Side-chain substitutions in a nanobody directed at a chitin-binding domain

The target is a chitin-binding type-2 domain-containing protein from Gongylonema pulchrum, possibly a single domain of it, with the sequence: MFLGVPNIASQTIDSSIVCQQARVISDDVCKEPNGTFPVPDDCHKFIQCSNGHANMMPCAPGTFYDEKTKLCDHMTNAPPTCK

The starting binder is a 121-residue nanobody (VHH) with the sequence: QVQLQESGGGLEQPGGSLRLSCATSGVTGIINMFGWYRQAPGKQRELVATFLGDDRIYYADFVEGRFTISRDNAKNTVYLQMNGLRPEDTAVYYCHAHILDRSRDLIDQYWGQGTQVTVSS

This is the structural model for those sequences.
């Protein structure tokens, strides 16, 4: 969370959709309580579910999330849809 | 339980050399990535060099052959030999490991606390 603003009134209850940069993902993407899943529009990240809670996790720069191995791998192995 | 401990940072002169070390402990899974990132003031953390799976190695373009990554599997340690240091290499260098925990189908990422490398004239 960035800071530097006072705790605004009730509109700060923007936990619904506050982050324009960090995409808030719903826990509904966790089909299993634990595991990793692809991010549809970003092959350089993956969704990691831990105890039913979804977190968006980056692969290291220059790598992508390989759905088949559930590992981050170097772009030389990336499919054409992953740039 | 997995811990990454960095060492080897410090102050160097342009053209000098420095060797960073990162030891791991508590690893029970498969290390998928094991390497080094850096972050200079006001910049985003960027990859320097890393092992990928078996024996594949990736170097960022700015390395330009000056740095060499190596590892000692018996010590679970990764090294970054930095030669030809330049002022623009000044940054906090972070050890990074990406470990597959197959018992829980999770990928866990671990970062060291960072070690400062400062290159001045």
């Amino acid at each position: 969370m960035f800071l530097g603003v006072p705790n605004i009134a009730s509109q700060t209850i923007d936990s619904s959709i506050v982050c324009q940069q960090a995409r808030v993902i719903s826990d509904d993407v966790c089909k299993e309580p634990n595991g990793t899943f692809p991010v549809p529009d970003d092959c350089h990240k993956f969704i990691q579910c831990s105890n039913g809670h979804a977190n968006m996790m980056p692969c290291a720069p220059g790598t992508f999330y390989d759905e088949k191995t559930k590992l981050c791998d170097h772009m030389t192995n990336a499919p054409p849809t992953c740039k | 339980q997995v811990q990454l401990q960095e060492s080897g940072g410090g102050l160097e002169q342009p053209g000098g050399s420095l060797r960073l070390s990162c030891a791991t402990s508590g690893v029970t899974g498969i290390i998928n990535m094991f390497g080094w990132y850096r972050q200079a003031p006001g910049k985003q953390r960027e990859l320097v060099a890393t092992f990928l799976g078996d024996d594949r190695i990736y170097y960022a373009d700015f390395v330009e052959g000056r740095f060499t990554i190596s590892r000692d599997n018996a010590k679970n340690t990764v090294y970054l030999q930095m030669n030809g240091l330049r002022p623009e290499d000044t940054a906090v260098y972070y050890c990074h490991a990406h470990i597959l925990d197959r018992s829980r189908d999770l990928i866990d990422q671990y970062w060291g606390q960072g070690t400062q490398v400062t290159v001045s004239s």

Residues are numbered sequentially along each chain, without an antibody numbering scheme. The site consists mostly of target strands, which carry Thr36, Phe46, Gln48, Pro58, Thr63 and the stretch from Lys70 to His74, together with loop residues such as Asn34, Ala60 and Pro61. The nanobody meets it with all three CDR loops and part of its framework. All structures and outcomes described here are computed, and none has been measured. Each mutant is compared with the parent sequence, meaning the best design at that point.

1. The first mutation is tyrosine 58 to phenylalanine, in CDR2, where the ring rests against target His74. It is predicted to be tolerated, with no gain, and the parent sequence stands. Phe58 makes the same contact, which suggests that the hydroxyl contributes little.

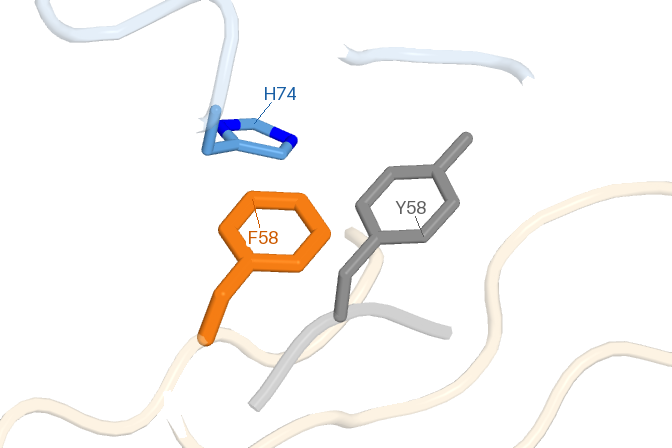
Tyrosine 58 to phenylalanine beside target His74, with the old side chain in gray, the new in orange and target residues in blue. The close-ups each come from a single predicted structure, whose polar contacts are dashed; only those that persist from model to model count as bonds in the text.

2. Isoleucine 107 to proline alters a CDR3 residue that lies against target Thr36, Phe46 and Leu71 and hydrogen-bonds through its backbone to target Gln48. The mutant is a poorer predicted binder and is set aside. It cannot be placed reliably on the target. Proline lacks an amide hydrogen and constrains the chain, so it may disrupt the backbone pairing.

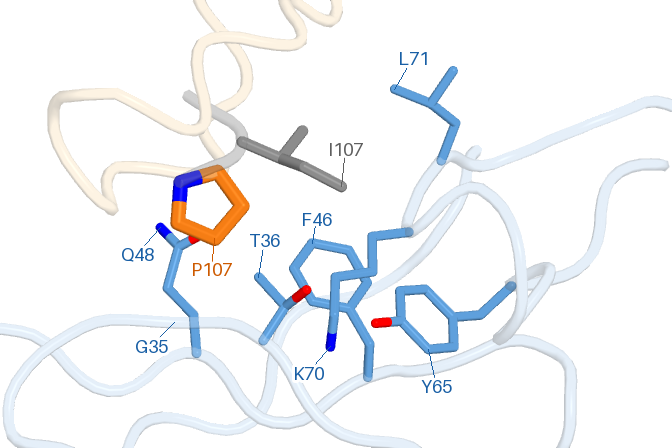
Isoleucine 107 to proline, laid onto the parent's pose, near target Thr36, Phe46, Gln48 and Leu71.

3. Two CDR3 mutations are combined, histidine 96 to phenylalanine and glutamine 109 to valine. His96 contacts target Ala60, and Gln109 hydrogen-bonds to the backbone of target Pro58. Predicted affinity falls, and neither is kept. The modelled complex is uncertain; both mutations remove polar groups, but their effects cannot be separated.

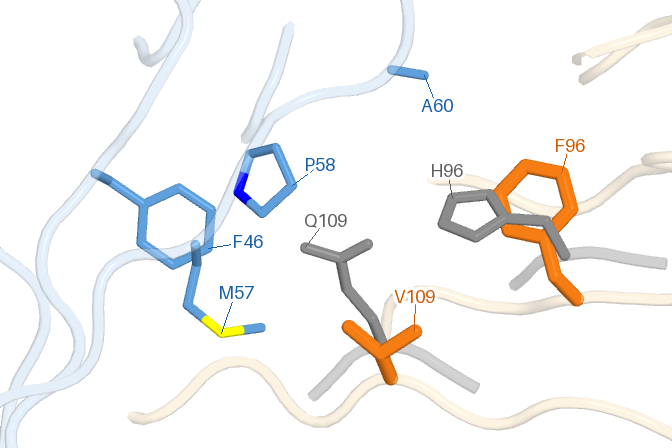
Histidine 96 to phenylalanine and glutamine 109 to valine, with target Phe46, Met57, Pro58 and Ala60.

4. Tyrosine 58 to lysine accompanies leucine 106 to isoleucine, changing the residues that touch target His74 and Gln48, respectively. This mutant is inferior by the score and is discarded. No dependable binding orientation emerges. Replacing a flat ring with a flexible, charged chain is the more drastic change, although this mutant alone cannot establish the cause.

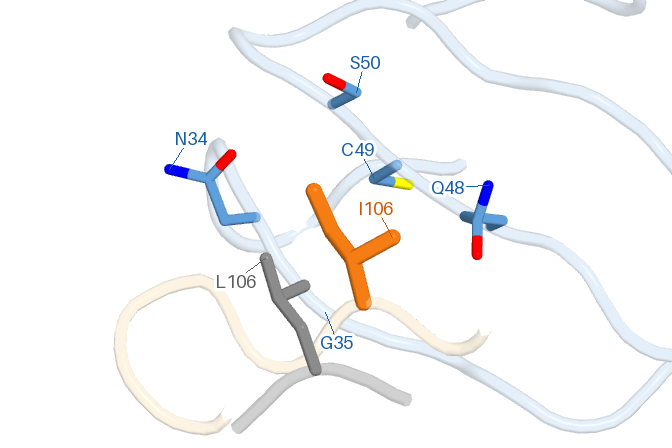
Leucine 106 to isoleucine, with target Asn34, Gly35, Gln48, Cys49 and Ser50.

5. Arginine 56 to asparagine replaces the CDR2 residue that forms a salt bridge with target Asp73. The mutation is predicted to be damaging, so arginine stays. The mutant's position on the target is unresolved, plausibly because a short, neutral amide supplies neither the reach nor the charge to pair with the aspartate.

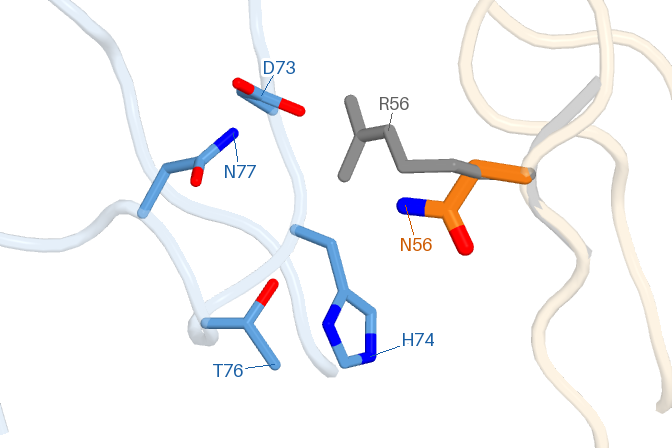
Arginine 56 to asparagine, laid onto the parent's pose, near target Asp73, His74, Thr76 and Asn77.

6. Histidine 96 to valine changes the neighbor of target Ala60 on its own. The result is a poorer predicted binder, which is not retained. Its docking is too uncertain to yield contacts, but a small branched side chain may be unable to replace the shape or polarity of the imidazole ring.

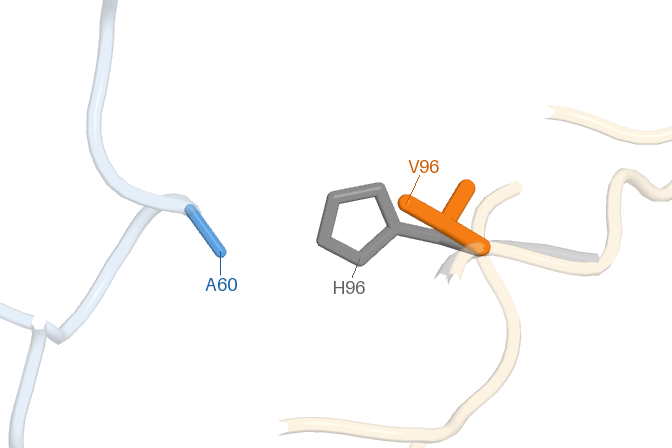
Histidine 96 to valine, laid onto the parent's pose, beside target Ala60.

7. Isoleucine 107 to leucine shifts a branch point in the side chain facing target Thr36, Phe46 and Leu71. Predicted affinity rises sharply, and the mutant becomes the parent sequence. Leu107 gives up Thr36 but keeps Phe46, Leu71 and the backbone bond to target Gln48. Nearby, binder Asp105 now meets target Asn34, Asp108 hydrogen-bonds to target Gln48, and Gln109 reaches target Ala60. Leucine probably fits this hydrophobic patch in a way that lets the surrounding loop settle more closely.

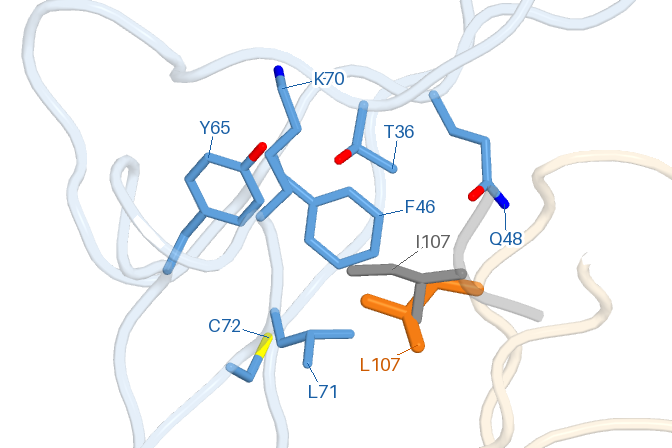
Isoleucine 107 to leucine, with target Thr36, Phe46, Gln48 and Leu71 among its neighbors.

8. Leucine 100 to proline affects a CDR3 residue that now only grazes target Leu71. The mutant is far inferior by the score, and Leu100 remains. No convincing complex is modelled. So light a contact hardly explains the loss, and proline more likely distorts the loop leading to Leu107.

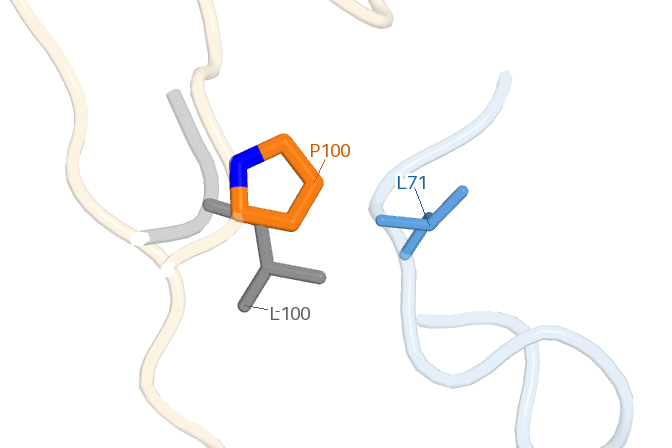
Leucine 100 to proline beside target Leu71.

9. Leucine 107 to tryptophan enlarges the side chain set against target Phe46 and Leu71. This is predicted to be severely damaging and is rejected. Trp107 retains Leu71 and the backbone bond to target Gln48 but loses Phe46, while binder Asp108 loses its own bond to Gln48. The indole appears too bulky to sit as leucine does.

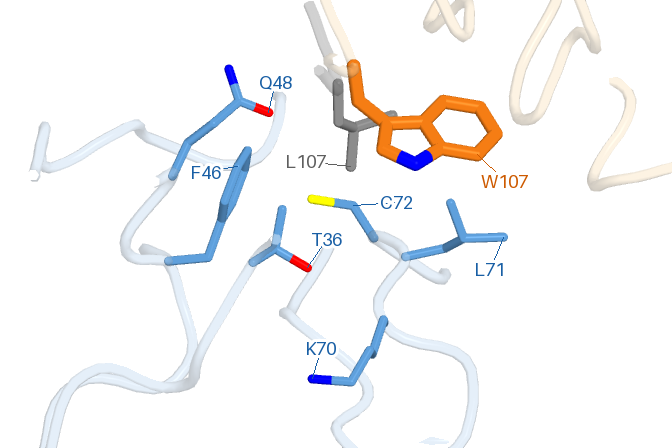
Leucine 107 to tryptophan, with target Thr36, Phe46, Gln48 and Leu71 among its neighbors.

10. Leucine 106 to isoleucine is now made alone, at the position touching target Gln48. Predicted affinity is essentially level, and the parent sequence is unchanged. Ile106 preserves the contact, and the hydrogen bond from binder Asp108 to Gln48 disappears without evident cost. This points to Lys58 as the liability in mutant 4, although that mutant had a different parent.

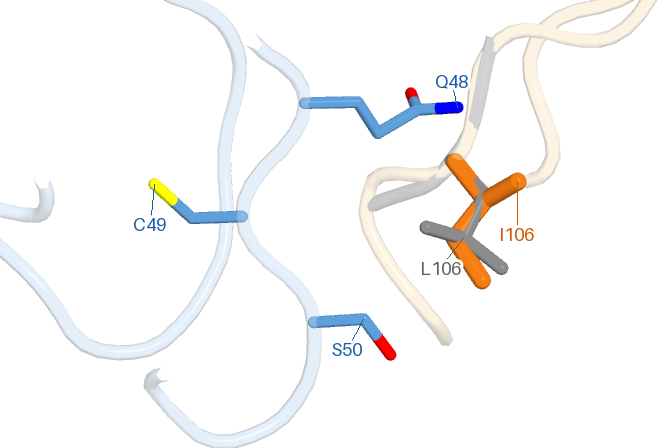
Leucine 106 to isoleucine, with target Gln48, Cys49 and Ser50.

11. Arginine 104 to threonine shortens a CDR3 residue that brushes target Asn34. The mutation is predicted to be neutral and is not adopted. Thr104 is equally peripheral, so neither length nor charge seems to matter here in this parent.

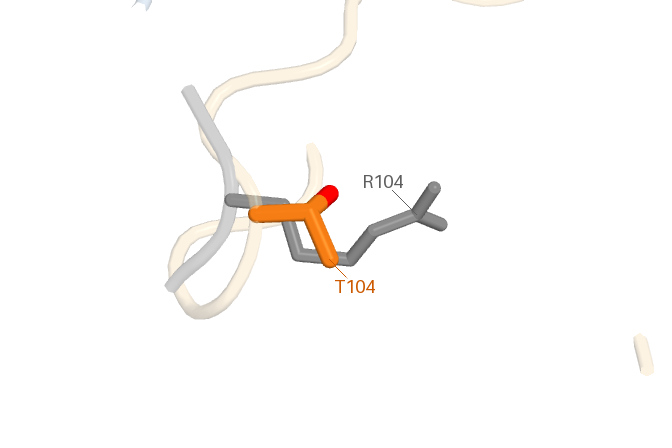
Arginine 104 to threonine, with no target residue close enough to be drawn.

12. Histidine 96 to tyrosine places a larger ring next to target Ala60. The mutant is a much poorer predicted binder, and histidine is kept. Tyr96 still touches Ala60, but binder Gln109 no longer does, and the bond between binder Asp108 and target Gln48 is lost. The larger ring may displace its neighbors; since valine also does poorly, the position seems to favor histidine's particular size and polarity.

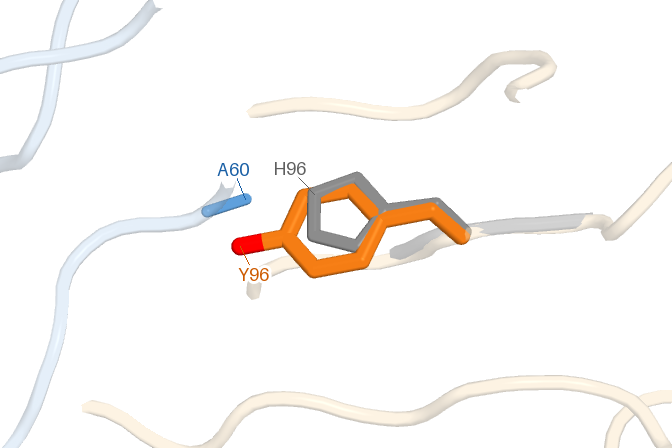
Histidine 96 to tyrosine beside target Ala60, with the old binder laid onto the new pose.

13. Arginine 56 to tyrosine substitutes an aromatic ring for the salt-bridge partner of target Asp73. Predicted affinity falls steeply, and the mutant is dropped. Its placement is unreliable, as with asparagine. That both a small and a large neutral residue fare poorly suggests that the positive charge matters.

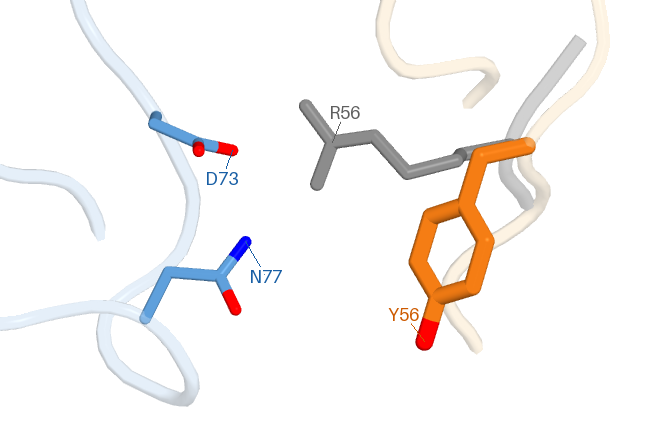
Arginine 56 to tyrosine, laid onto the parent's pose, near target Asp73 and Asn77.

14. Leucine 107 to methionine offers an unbranched chain to target Phe46 and Leu71. The mutant is inferior by the score, so Leu107 persists. Met107 keeps those contacts and the backbone bond, and even extends to target Tyr65, but binder Asp105 leaves target Asn34 and Asp108 loses its bond to target Gln48. Extra reach apparently does not compensate for the loss of leucine's compact shape.

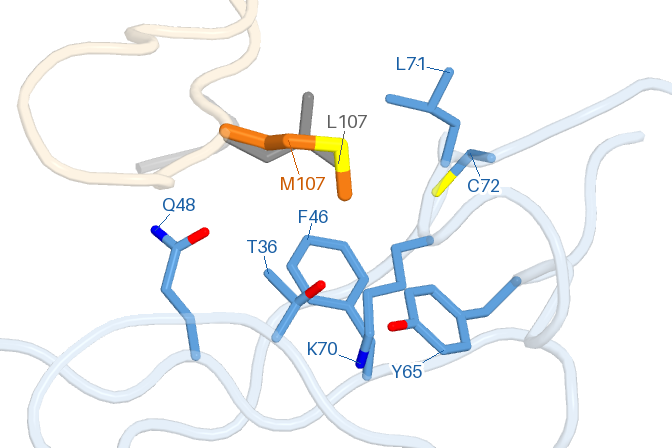
Leucine 107 to methionine, with target Phe46, Gln48, Tyr65 and Leu71 among its neighbors.

15. Histidine 98 to glutamine changes the CDR3 residue resting on target Cys72. The mutation is predicted to be advantageous and enters the parent sequence. Gln98 maintains the contact and adds a hydrogen bond to the Cys72 backbone, which a flexible amide may reach more easily than a rigid ring. Binder Trp111, in the framework, now meets target Ala60, while Gln109 loses its packing there and its bond to target Pro58.

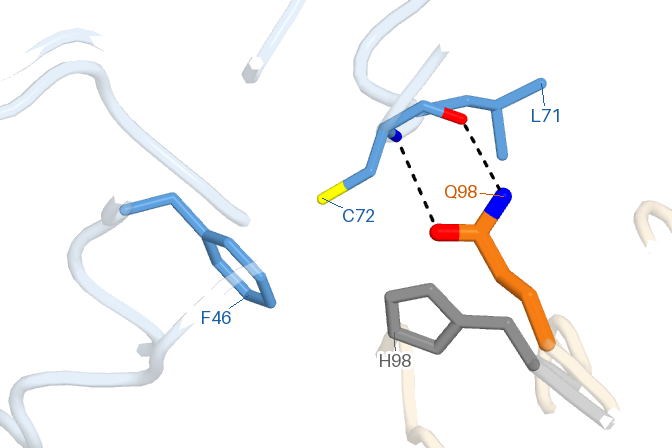
Histidine 98 to glutamine, with target Phe46, Leu71 and Cys72.

16. Phenylalanine 34 to methionine concerns a binder CDR1 residue with no consistent target contact. It is predicted to be tolerated but brings no benefit, and phenylalanine is retained. Met34 likewise stays clear of the target, consistent with a position outside the interface.

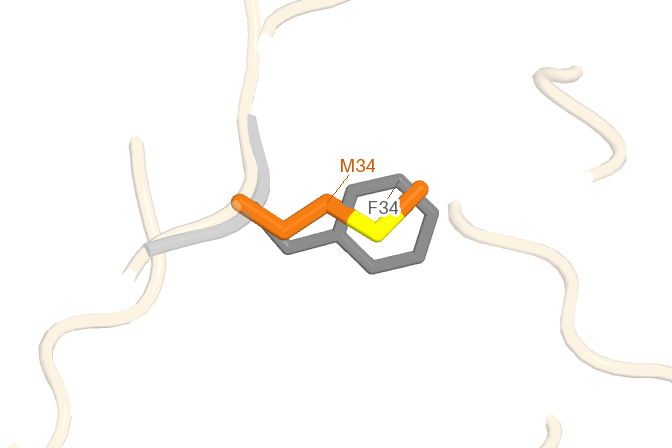
Phenylalanine 34 to methionine, with no target residue close enough to be drawn.

17. Glutamine 109 to leucine replaces a residue now only loosely associated with target Pro58, Ala60 and Cys72. Predicted affinity falls, and the mutation is not carried forward. Leu109 nevertheless packs against target Phe46, and binder Leu106 gains target Ser50. These contacts do not explain the decline.

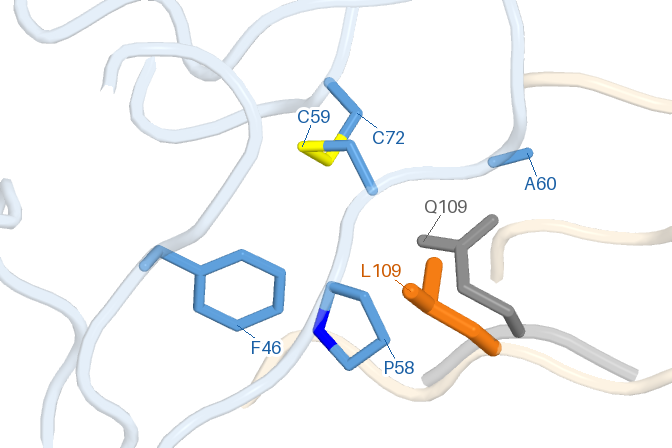
Glutamine 109 to leucine, with target Phe46, Pro58, Cys59, Ala60 and Cys72.

18. Asparagine 32 to valine, in CDR1, is paired with aspartate 105 to glycine, in CDR3. Asn32 lies against target Leu71, and Asp105 skims target Gly35. The mutant is superior by the score and becomes the parent sequence. Val32 keeps the Leu71 contact, Gly105 lightly touches target Gly35 and Thr36, and binder Arg104 now packs against target Asn34 and hydrogen-bonds to it and to target Asn51. Valine may better suit its nonpolar neighbor, and glycine may free the loop to reposition Arg104, but neither can be credited separately.

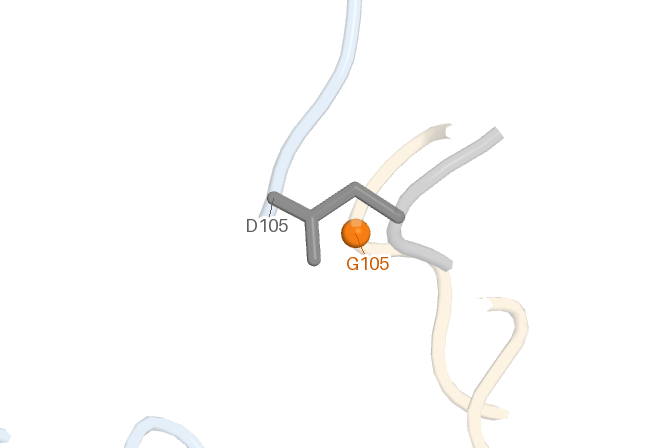
Aspartate 105 to glycine, with no target residue close enough to be drawn.

The best design overall is mutant 18, which carries Val32, Gln98, Gly105 and Leu107. It is a far better predicted binder than the starting nanobody, and its interface is modelled with confidence. Its sequence is: QVQLQESGGGLEQPGGSLRLSCATSGVTGIIVMFGWYRQAPGKQRELVATFLGDDRIYYADFVEGRFTISRDNAKNTVYLQMNGLRPEDTAVYYCHAQILDRSRGLLDQYWGQGTQVTVSS

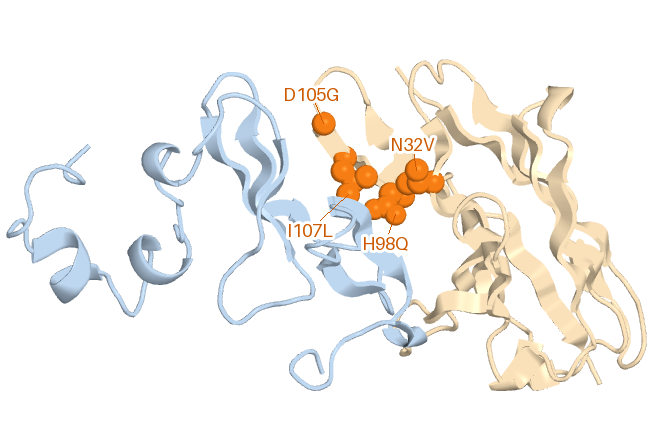
The final complex, with the target in pale blue, the binder in pale orange and the side chains that differ from the start as orange spheres.

Against this target, the predictions favor leucine at binder position 107, seated on target Phe46 and Leu71 with its backbone bonded to target Gln48. Binder Val32 and Leu100 add nonpolar cover over Leu71. Around this center, they favor arginine at 56 for target Asp73, glutamine at 98 for the target Cys72 backbone, histidine at 96 beside target Ala60, and probably an aromatic ring at 58 against target His74. Binder Tyr37 and Trp111 also contact target Pro61, though neither is varied here. Val32 and Gly105 are supported only as a pair, and in their presence Arg104 engages target Asn34 and Asn51. Binder positions 34 and 106 accept the conservative replacements tried.

The predictions disfavor proline at binder positions 100 and 107, tryptophan or methionine in place of Leu107, neutral residues at 56, valine or tyrosine at 96, and leucine at 109. Added hydrophobic contact does not by itself raise predicted affinity, and the favored designs combine closely fitting side chains with well-placed polar partners.